Substitutions in a nanobody designed against a bacterial lipoate-protein ligase

The target is a bacterial lipoate-protein ligase, or possibly one domain of it, with the sequence: MHGEYKVPGGKLVVVDLDVQNGKLANVRLSGDFFLEPPDALDLINQALEGLPADADEARLARAVQDGLPAEAELFGFTPQAVAVTIRRALA

The starting nanobody, numbered sequentially and not by an antibody scheme, is: EVQLVESGGGLVQPGGSLTLSCAASGFTISTYNMAWYRQAPGKKRELVAYIFTDGSTNYMKSVKGRFTISRDNAKNSVYLQMNSLRAEDTAVYYCAAKRLRSNLMYWGQGTLVTVSS

Predicted complex (target, then binder):
């Protein structure tokens, strides 16, 4: 499954994922944004693994935020933007 | 075949200035987001400044107002103007390029900046 979201005033967010047993699987976030440290991207993907495929945007955004280290910086996107992109991939 | 080559590093006194240059070959930077990173002895590599393909920029808080990243797509080069240098700015500085729609990054070999009185 594939979703894209061009953040207003921001950058393109892209997600590829599967749904297995009603849950998110193999989540791969990418796009034109930047984040620091680069390894925080894997933490976002891991935080989304296993969430219910019917999770709303608020739950998805909270999981992304909670999975990020305190020092992480996101440029051109937000945890909410990731959530929007995932709901688009599932629609 | 992709290369990023940094230059302009050296020894400078506190309060001084340096301009770092990064020349790219094997690809055209116009479709890449570009960045400067640094690594001080005993520390992890950290982002200094980032410039998107549209020219918008972001800086780490400790360098805002002192450092300026710029790009010259015609010369296939990226620059870091460093003003009001401090001892804490001593590090190897690396140029990096991020491919759009991808997580792939290319790295230069680095140039040493030493800020010492």
């Amino acid at each position: 499954m594939h979703g894209e979201y061009k953040v207003p005033g921001g950058k393109l967010v892209v997600v590829d994922l599967d749904v297995q047993n009603g849950k998110l699987a193999n989540v791969r976030l990418s796009g034109d944004f930047f984040l620091e440290p680069p390894d925080a991207l894997d933490l976002i993907n891991q935080a989304l693994e296993g969430l219910p495929a019917d999770a709303d945007e608020a739950r998805l955004a909270r999981a992304v935020q909670d999975g990020l280290p305190a020092e992480a910086e996101l440029f051109g996107f937000t945890p909410q933007a990731v959530a929007v992109t995932i709901r688009r991939a599932l629609a | 075949e992709v290369q990023l080559v940094e230059s302009g590093g050296g020894l400078v006194q506190p309060g001084g200035s340096l301009t770092l240059s990064c020349a790219a070959s094997g690809f055209t930077i116009s479709t890449y987001n570009m960045a400067w990173y640094r690594q001080a002895p005993g520390k992890k590599r950290e982002l200094v400044a980032y410039i998107f393909t549209d020219g918008s920029t972001n800086y780490m808080k400790s360098v805002k107002g002192r450092f300026t990243i710029s790009r010259d797509n015609a010369k296939n080069s990226v620059y870091l103007q460093m003003n009001s240098l401090r001892a804490e700015d001593t590090a190897v500085y690396y140029c990096a390029a991020k491919r759009l729609r991808s997580n792939l990054m290319y790295w230069g070999q680095g140039t040493l900046v030493t800020v010492s009185s």

All structures and effects on binding described here are computed, and none has been measured by experiment.

1. The N103R mutant is predicted to bind far more weakly than the starting design, which remains the current lead. Asn103, in CDR3 of the binder, hydrogen-bonds to the backbone of target Leu29 and rests against Ser30 and Leu41. The mutant cannot be placed reliably on the target, so its contacts are unknown, but arginine may be too long for a site where a short amide reaches the main chain.

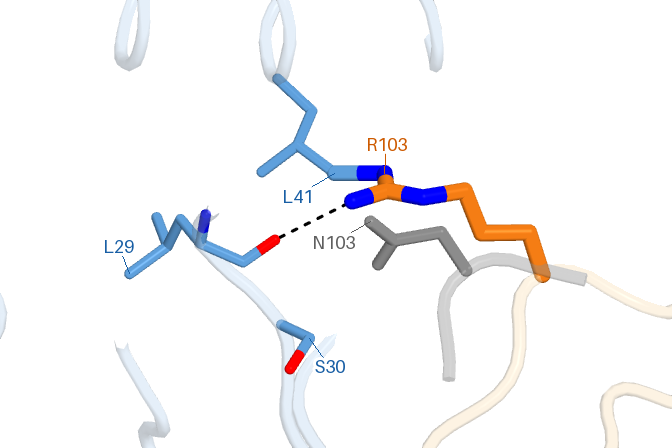
N103R near target Leu29, Ser30 and Leu41, with the old side chain in gray, the new one in orange and target residues in blue. These views use one predicted model apiece and draw its polar contacts as dashes; some don't hold up in repeat predictions, and the text doesn't count them.

2. When F52H is introduced into the current lead, predicted binding declines sharply. The binder's Phe52, in CDR2, lies against target Lys11, Phe33, Phe34 and Phe75, a largely aromatic patch. Histidine yields no dependable model of the complex, and its smaller, more polar ring is probably a poor partner for three phenylalanines.

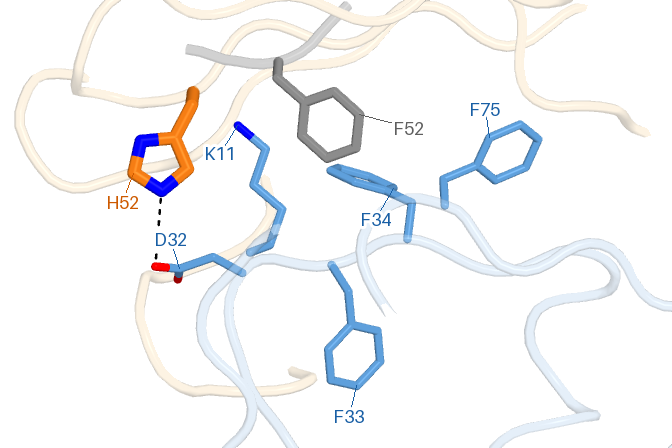
F52H with target Lys11, Asp32, Phe33, Phe34 and Phe75.

3. Binding is next computed for R101H, which weakens it. Arg101 of CDR3 forms a salt bridge with target Glu4, lies along Leu12 and hydrogen-bonds through its own backbone to Asp32. The mutant's binding mode is uncertain, although a shorter, mostly neutral histidine would be unlikely to sustain the salt bridge.

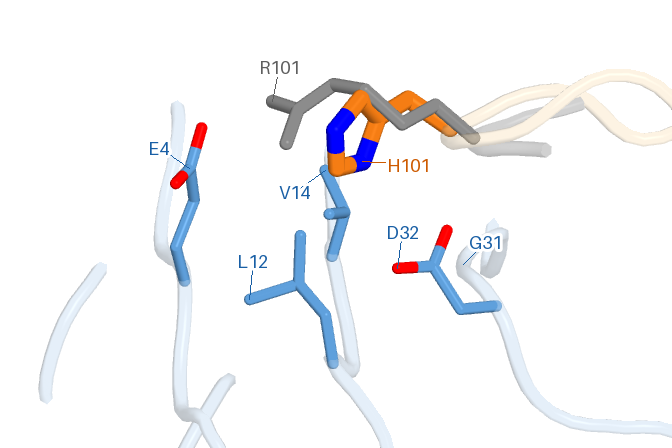
R101H with target Glu4, Leu12, Val14, Gly31 and Asp32.

4. After F52I, the binder is expected to show a large loss in affinity relative to the current lead. Isoleucine keeps this CDR2 position hydrophobic, yet no trustworthy arrangement of the two proteins emerges. Hydrophobicity alone therefore seems insufficient, and the target's Phe33, Phe34 and Phe75 may require a flat ring that a branched aliphatic group cannot imitate.

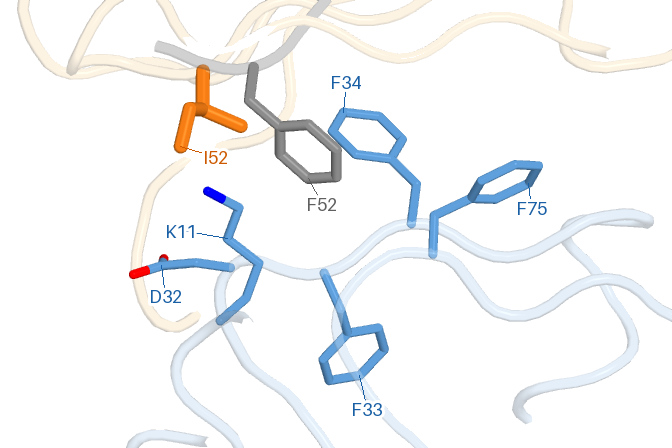
F52I beside target Lys11, Asp32, Phe33, Phe34 and Phe75.

5. The R101I mutant is predicted to bind more weakly than the current lead. Isoleucine could in principle replace the nonpolar contact between the binder's arginine and target Leu12, but it has no charge to offer Glu4. The modelled complex is too uncertain to confirm this reading, which nevertheless agrees with the histidine result.

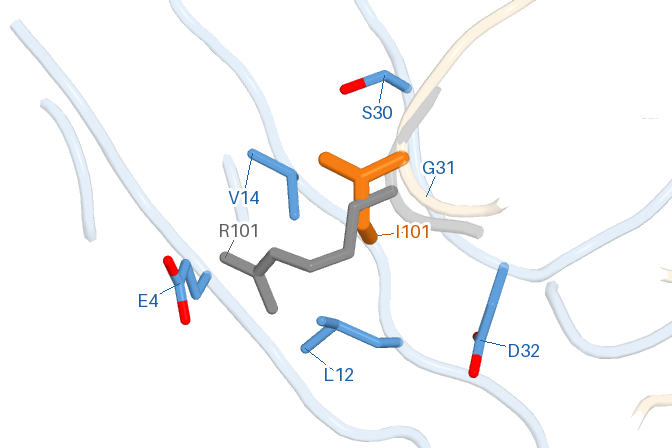
R101I with target Glu4, Leu12, Val14, Ser30, Gly31 and Asp32.

6. When F52K is made in the current lead, computed binding falls steeply. The ring that meets the target's aromatic patch gives way to a flexible, positively charged chain, and the binder's position becomes ill defined. Burying that charge among phenylalanines, close to the target's own Lys11, would plausibly be costly.

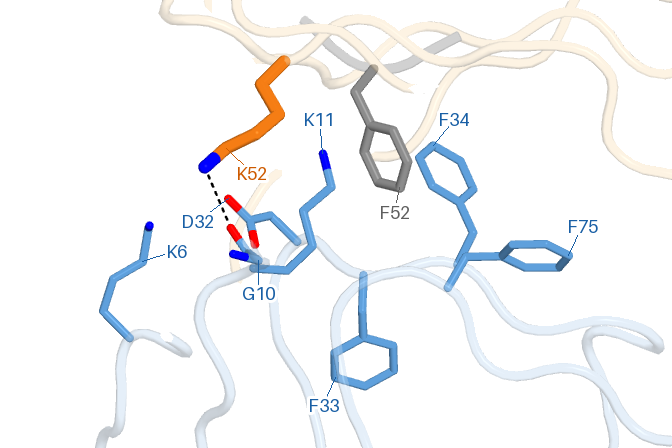
F52K with target Lys6, Gly10, Lys11, Asp32, Phe33, Phe34 and Phe75.

7. Evaluation of N33Y indicates that it greatly impairs predicted binding. The binder's Asn33, in CDR1, hydrogen-bonds to the backbone of Asp32 in a target loop. No reliable contacts can be assigned to the tyrosine. Its bulk may prevent the close approach to this loop that a compact amide allows.

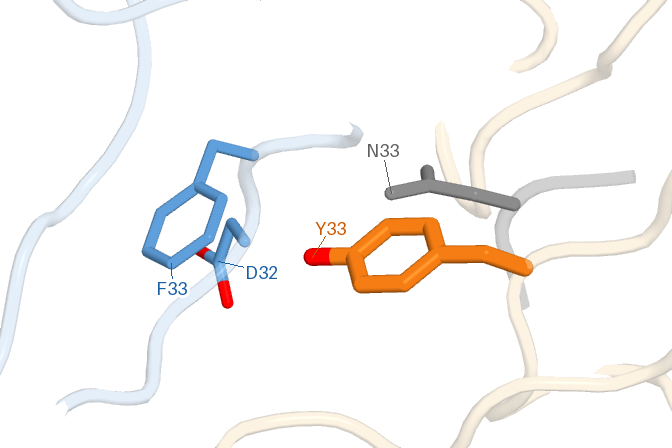
N33Y next to target Asp32 and Phe33.

8. After F52Q, the modelled affinity is far below that of the current lead. Glutamine puts a neutral polar group in place of the ring that contacts target Lys11 and the three phenylalanines, and again the complex is poorly determined. Together with histidine, isoleucine and lysine, it suggests that binder position 52 needs a side chain that is both aromatic and nonpolar.

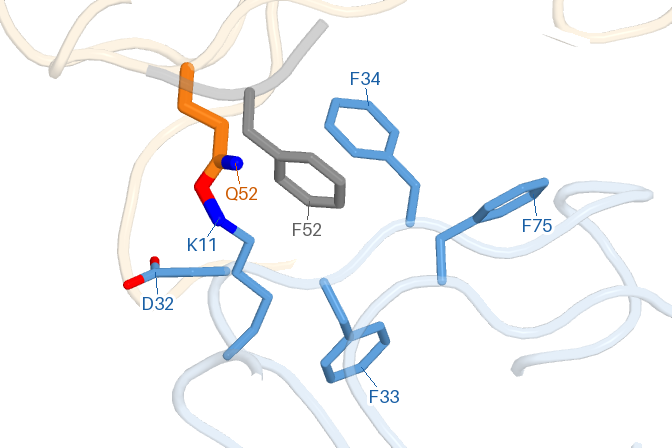
F52Q with target Lys11, Asp32, Phe33, Phe34 and Phe75.

9. The D54Q mutant is expected to show weaker binding than the current lead. Asp54 of CDR2 forms a salt bridge with target Lys11, whereas glutamine makes no persistent contact with the target. The negative charge thus appears to be what counts, complementing the same lysine that the binder's Phe52 leans against.

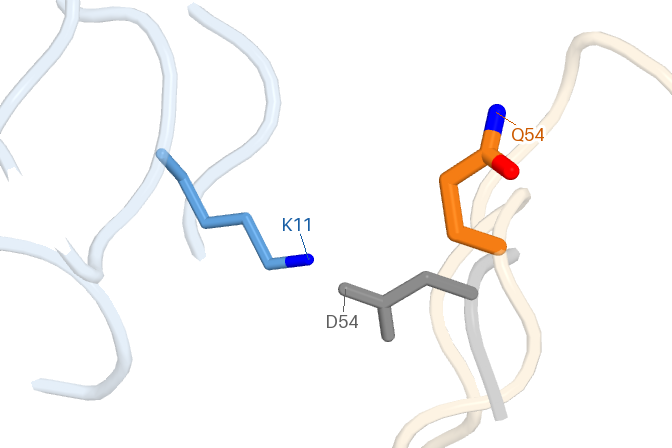
D54Q alongside target Lys11.

10. When Y50G is introduced, predicted binding improves, and this mutant becomes the current lead. Tyr50 of CDR2 sits against target Phe34, which glycine only grazes. New contacts appear in the binder's framework, where Lys44 forms a salt bridge with target Asp39 and Lys61 meets target Glu73. Removing the large ring may let the nanobody settle differently and engage a wider surface, so a side chain that touches the target is not necessarily an asset.

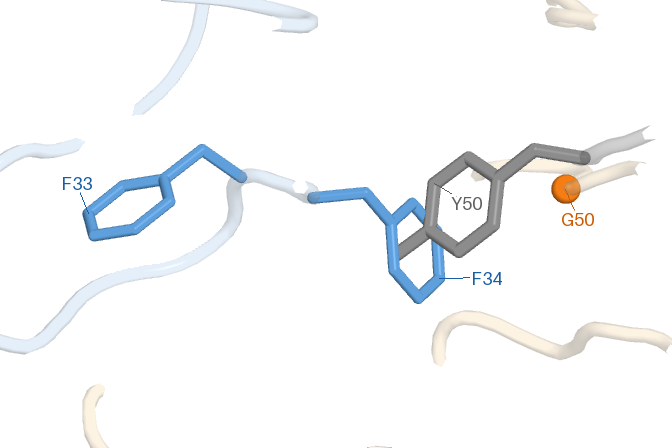
Y50G with target Phe33 and Phe34.

11. Binding is computed for L100Y, now on the Y50G background, and the substitution weakens it greatly. Leu100 of CDR3 rests on target Asp32. Tyrosine keeps that contact and also reaches target Leu12, while the binder's Lys98 gains packing against target Phe33. These added contacts do not explain the loss.

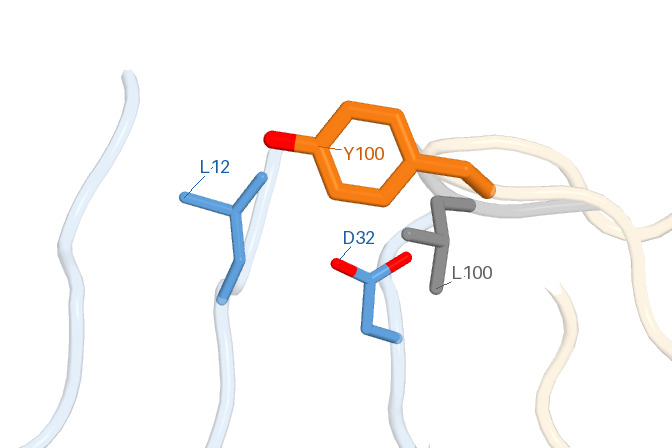
L100Y with target Leu12 and Asp32.

12. After N103S, the binder is predicted to lose affinity relative to the current lead. In that lead, Asn103 still hydrogen-bonds to the backbone of target Leu29 and contacts Ser30, but serine holds no lasting contact. Although it can form hydrogen bonds, serine is probably too short to span this gap.

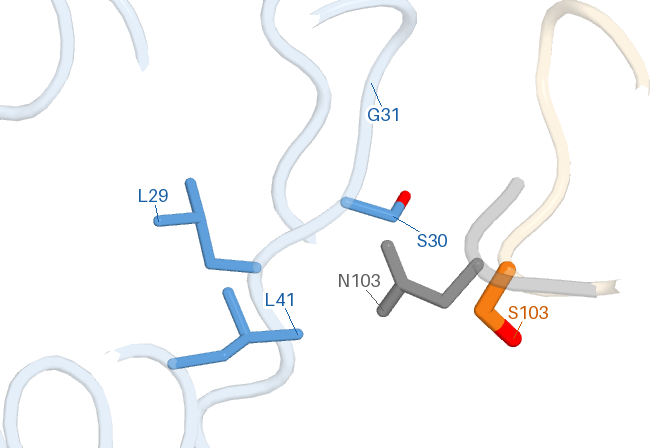
N103S with target Leu29, Ser30, Gly31 and Leu41.

13. The L100I mutant is expected to bind much more weakly than the current lead. Isoleucine lies against target Asp32 as leucine does, but elsewhere the binder's Phe52 loses its contact with target Phe75. Branching nearer the backbone may shift how the nanobody sits. Since tyrosine also fares badly, this position seems sensitive to side-chain shape.

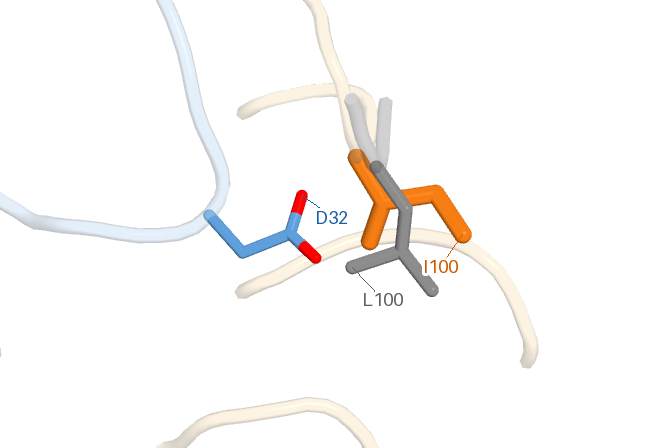
L100I beside target Asp32.

14. When F52I is introduced again, this time alongside Y50G, modelled binding drops far below that of the current lead. Phe52 of the lead still contacts target Lys11, Phe33, Phe34 and Phe75, and without it the binder once more has no well-supported placement. The space freed at position 50 apparently does not relax the need for this ring.

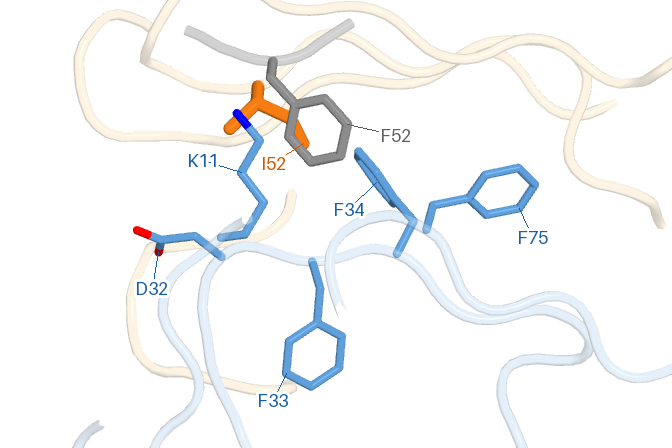
F52I on the Y50G background, with target Lys11, Asp32, Phe33, Phe34 and Phe75.

15. Evaluated in the current lead, A35F severely reduces predicted binding. Both alanine and phenylalanine at this CDR1 position touch target Phe34, but the surrounding interface changes. The binder gains hydrogen bonds from Tyr37 to target Glu36 and between the backbones of Arg101 and target Gly31, and its Met105 reaches Phe34. It loses the packing of Asn33 against Phe34, the salt bridge from Lys44 to target Asp39, and the backbone hydrogen bond from Leu47 to Glu36. Added bulk facing Phe34 may force a less favorable seating, which would fit the benefit of removing bulk at position 50.

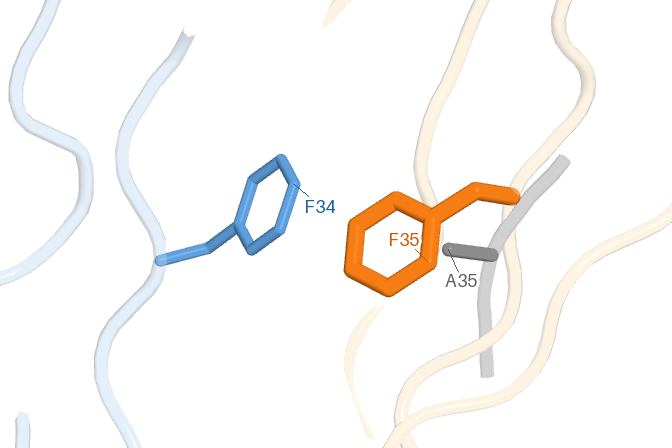
A35F next to target Phe34.

16. After N103V, the computed affinity is lower than that of the current lead. Valine makes contact with target Ser30 and Leu41 but lacks the asparagine's hydrogen bond to the Leu29 backbone. With arginine and serine also disfavored, binder position 103 appears to need a hydrogen-bonding group at a particular reach, for which nonpolar packing does not compensate.

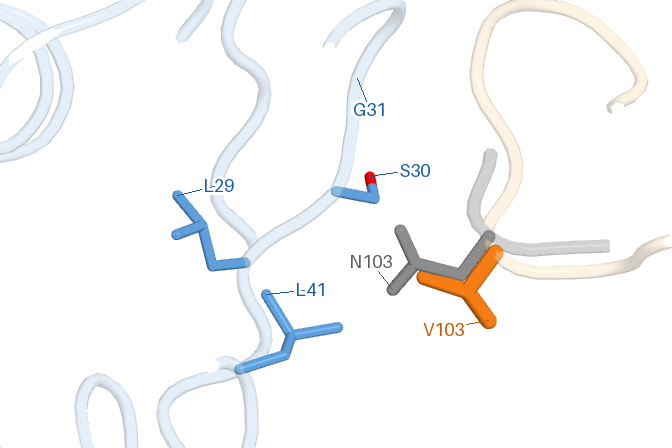
N103V with target Leu29, Ser30, Gly31 and Leu41.

17. The S102L mutant is predicted to show weaker binding than the current lead. Ser102 of CDR3 only brushes target Ser30 and Gly31, and leucine retains a marginal contact with Gly31 alone. So small a change in contacts offers little explanation, although the larger hydrophobic side chain evidently finds no new surface to cover.

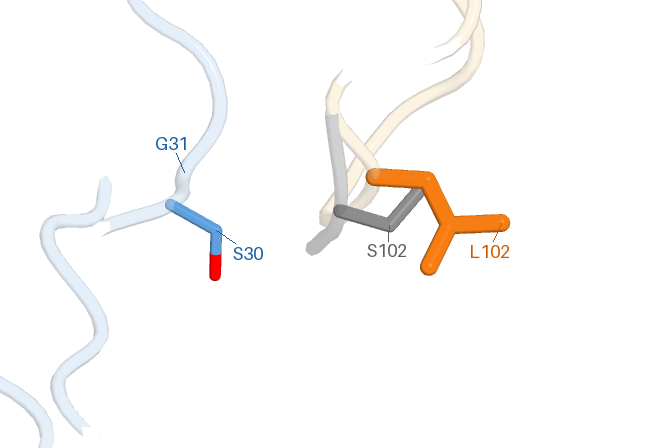
S102L with target Ser30 and Gly31.

18. When R101G is introduced into the current lead, predicted binding deteriorates sharply. Glycine preserves the main-chain hydrogen bond to target Asp32 but gives up both the salt bridge with Glu4 and the packing against Leu12. As with histidine and isoleucine, the result points to the value of the arginine side chain, and glycine may also make CDR3 more flexible.

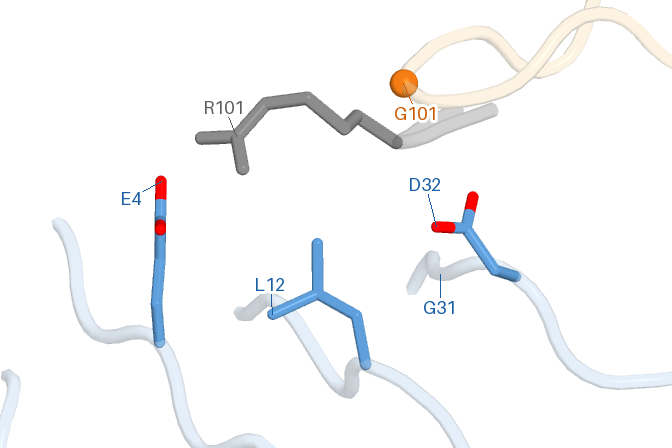
R101G with target Glu4, Leu12, Gly31 and Asp32.

19. Binding is computed for I51L, which strengthens it, and the substitution is carried forward with Y50G. Neither isoleucine nor leucine at this CDR2 position has more than a glancing contact with target Phe34. The gains lie in the binder's framework, where Tyr37 now rests against target Pro38 and the backbone of Lys61 hydrogen-bonds to target Glu73. The effect is probably indirect, perhaps arising from altered packing within the nanobody.

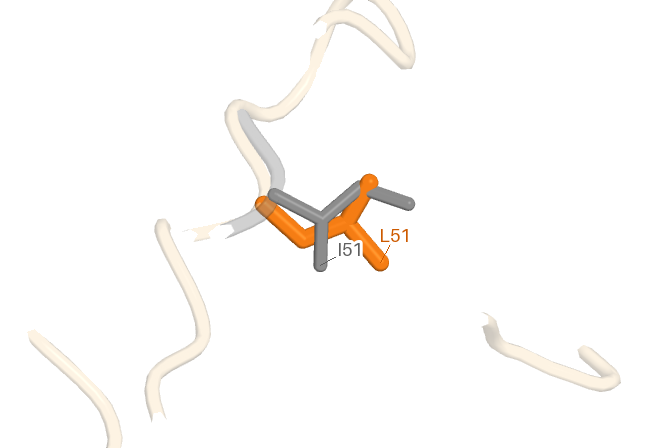
I51L, with no target residue near enough to be drawn.

The best design overall carries Y50G and I51L, has a confidently modelled interface and is predicted to bind far better than the starting nanobody. Its sequence is: EVQLVESGGGLVQPGGSLTLSCAASGFTISTYNMAWYRQAPGKKRELVAGLFTDGSTNYMKSVKGRFTISRDNAKNSVYLQMNSLRAEDTAVYYCAAKRLRSNLMYWGQGTLVTVSS

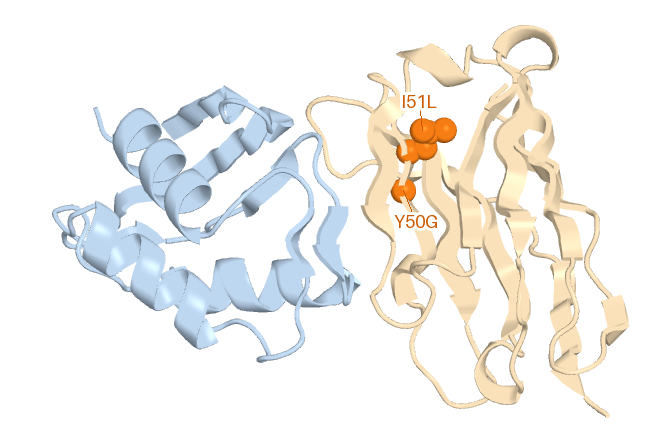
The final complex, with the target in pale blue, the binder in pale orange and the substitutions Y50G and I51L as orange spheres.

The predictions favor a binder that covers the target's aromatic patch of Phe33, Phe34 and Phe75 without crowding it. Binder Phe52 is central, and every replacement tried, whether polar, charged or aliphatic, carries a large predicted cost. Binder Leu47 and Asn58 add packing around the patch, while a negative charge at position 54 pairs with target Lys11. Small residues are preferred at positions 35 and 50, near target Phe34, and leucine is preferred to isoleucine at 51.

Along target residues Leu29 to Phe33, the predictions favor hydrogen bonds to the main chain, supplied by the binder's Asn33, Lys98 and Asn103. Asparagine outperforms the alternatives tried at 33 and 103, whereas Lys98 is untested. In CDR3, leucine is also favored at 100, serine at 102, and at 101 a long, positive side chain that reaches target Glu4 while lying against Leu12.

The binder's framework extends the interface through Tyr37, Lys44, Leu47 and Lys61, which meet target Pro38, Asp39, Glu36 and Glu73, respectively. None is tested by substitution, nor is binder Glu46, which lies close to the like-charged Glu36. The changes to avoid, on these predictions, are removing the Phe52 ring or the charges at 54 and 101, reshaping Leu100 or Asn103, and placing bulky side chains at 33, 35, 50 or 102.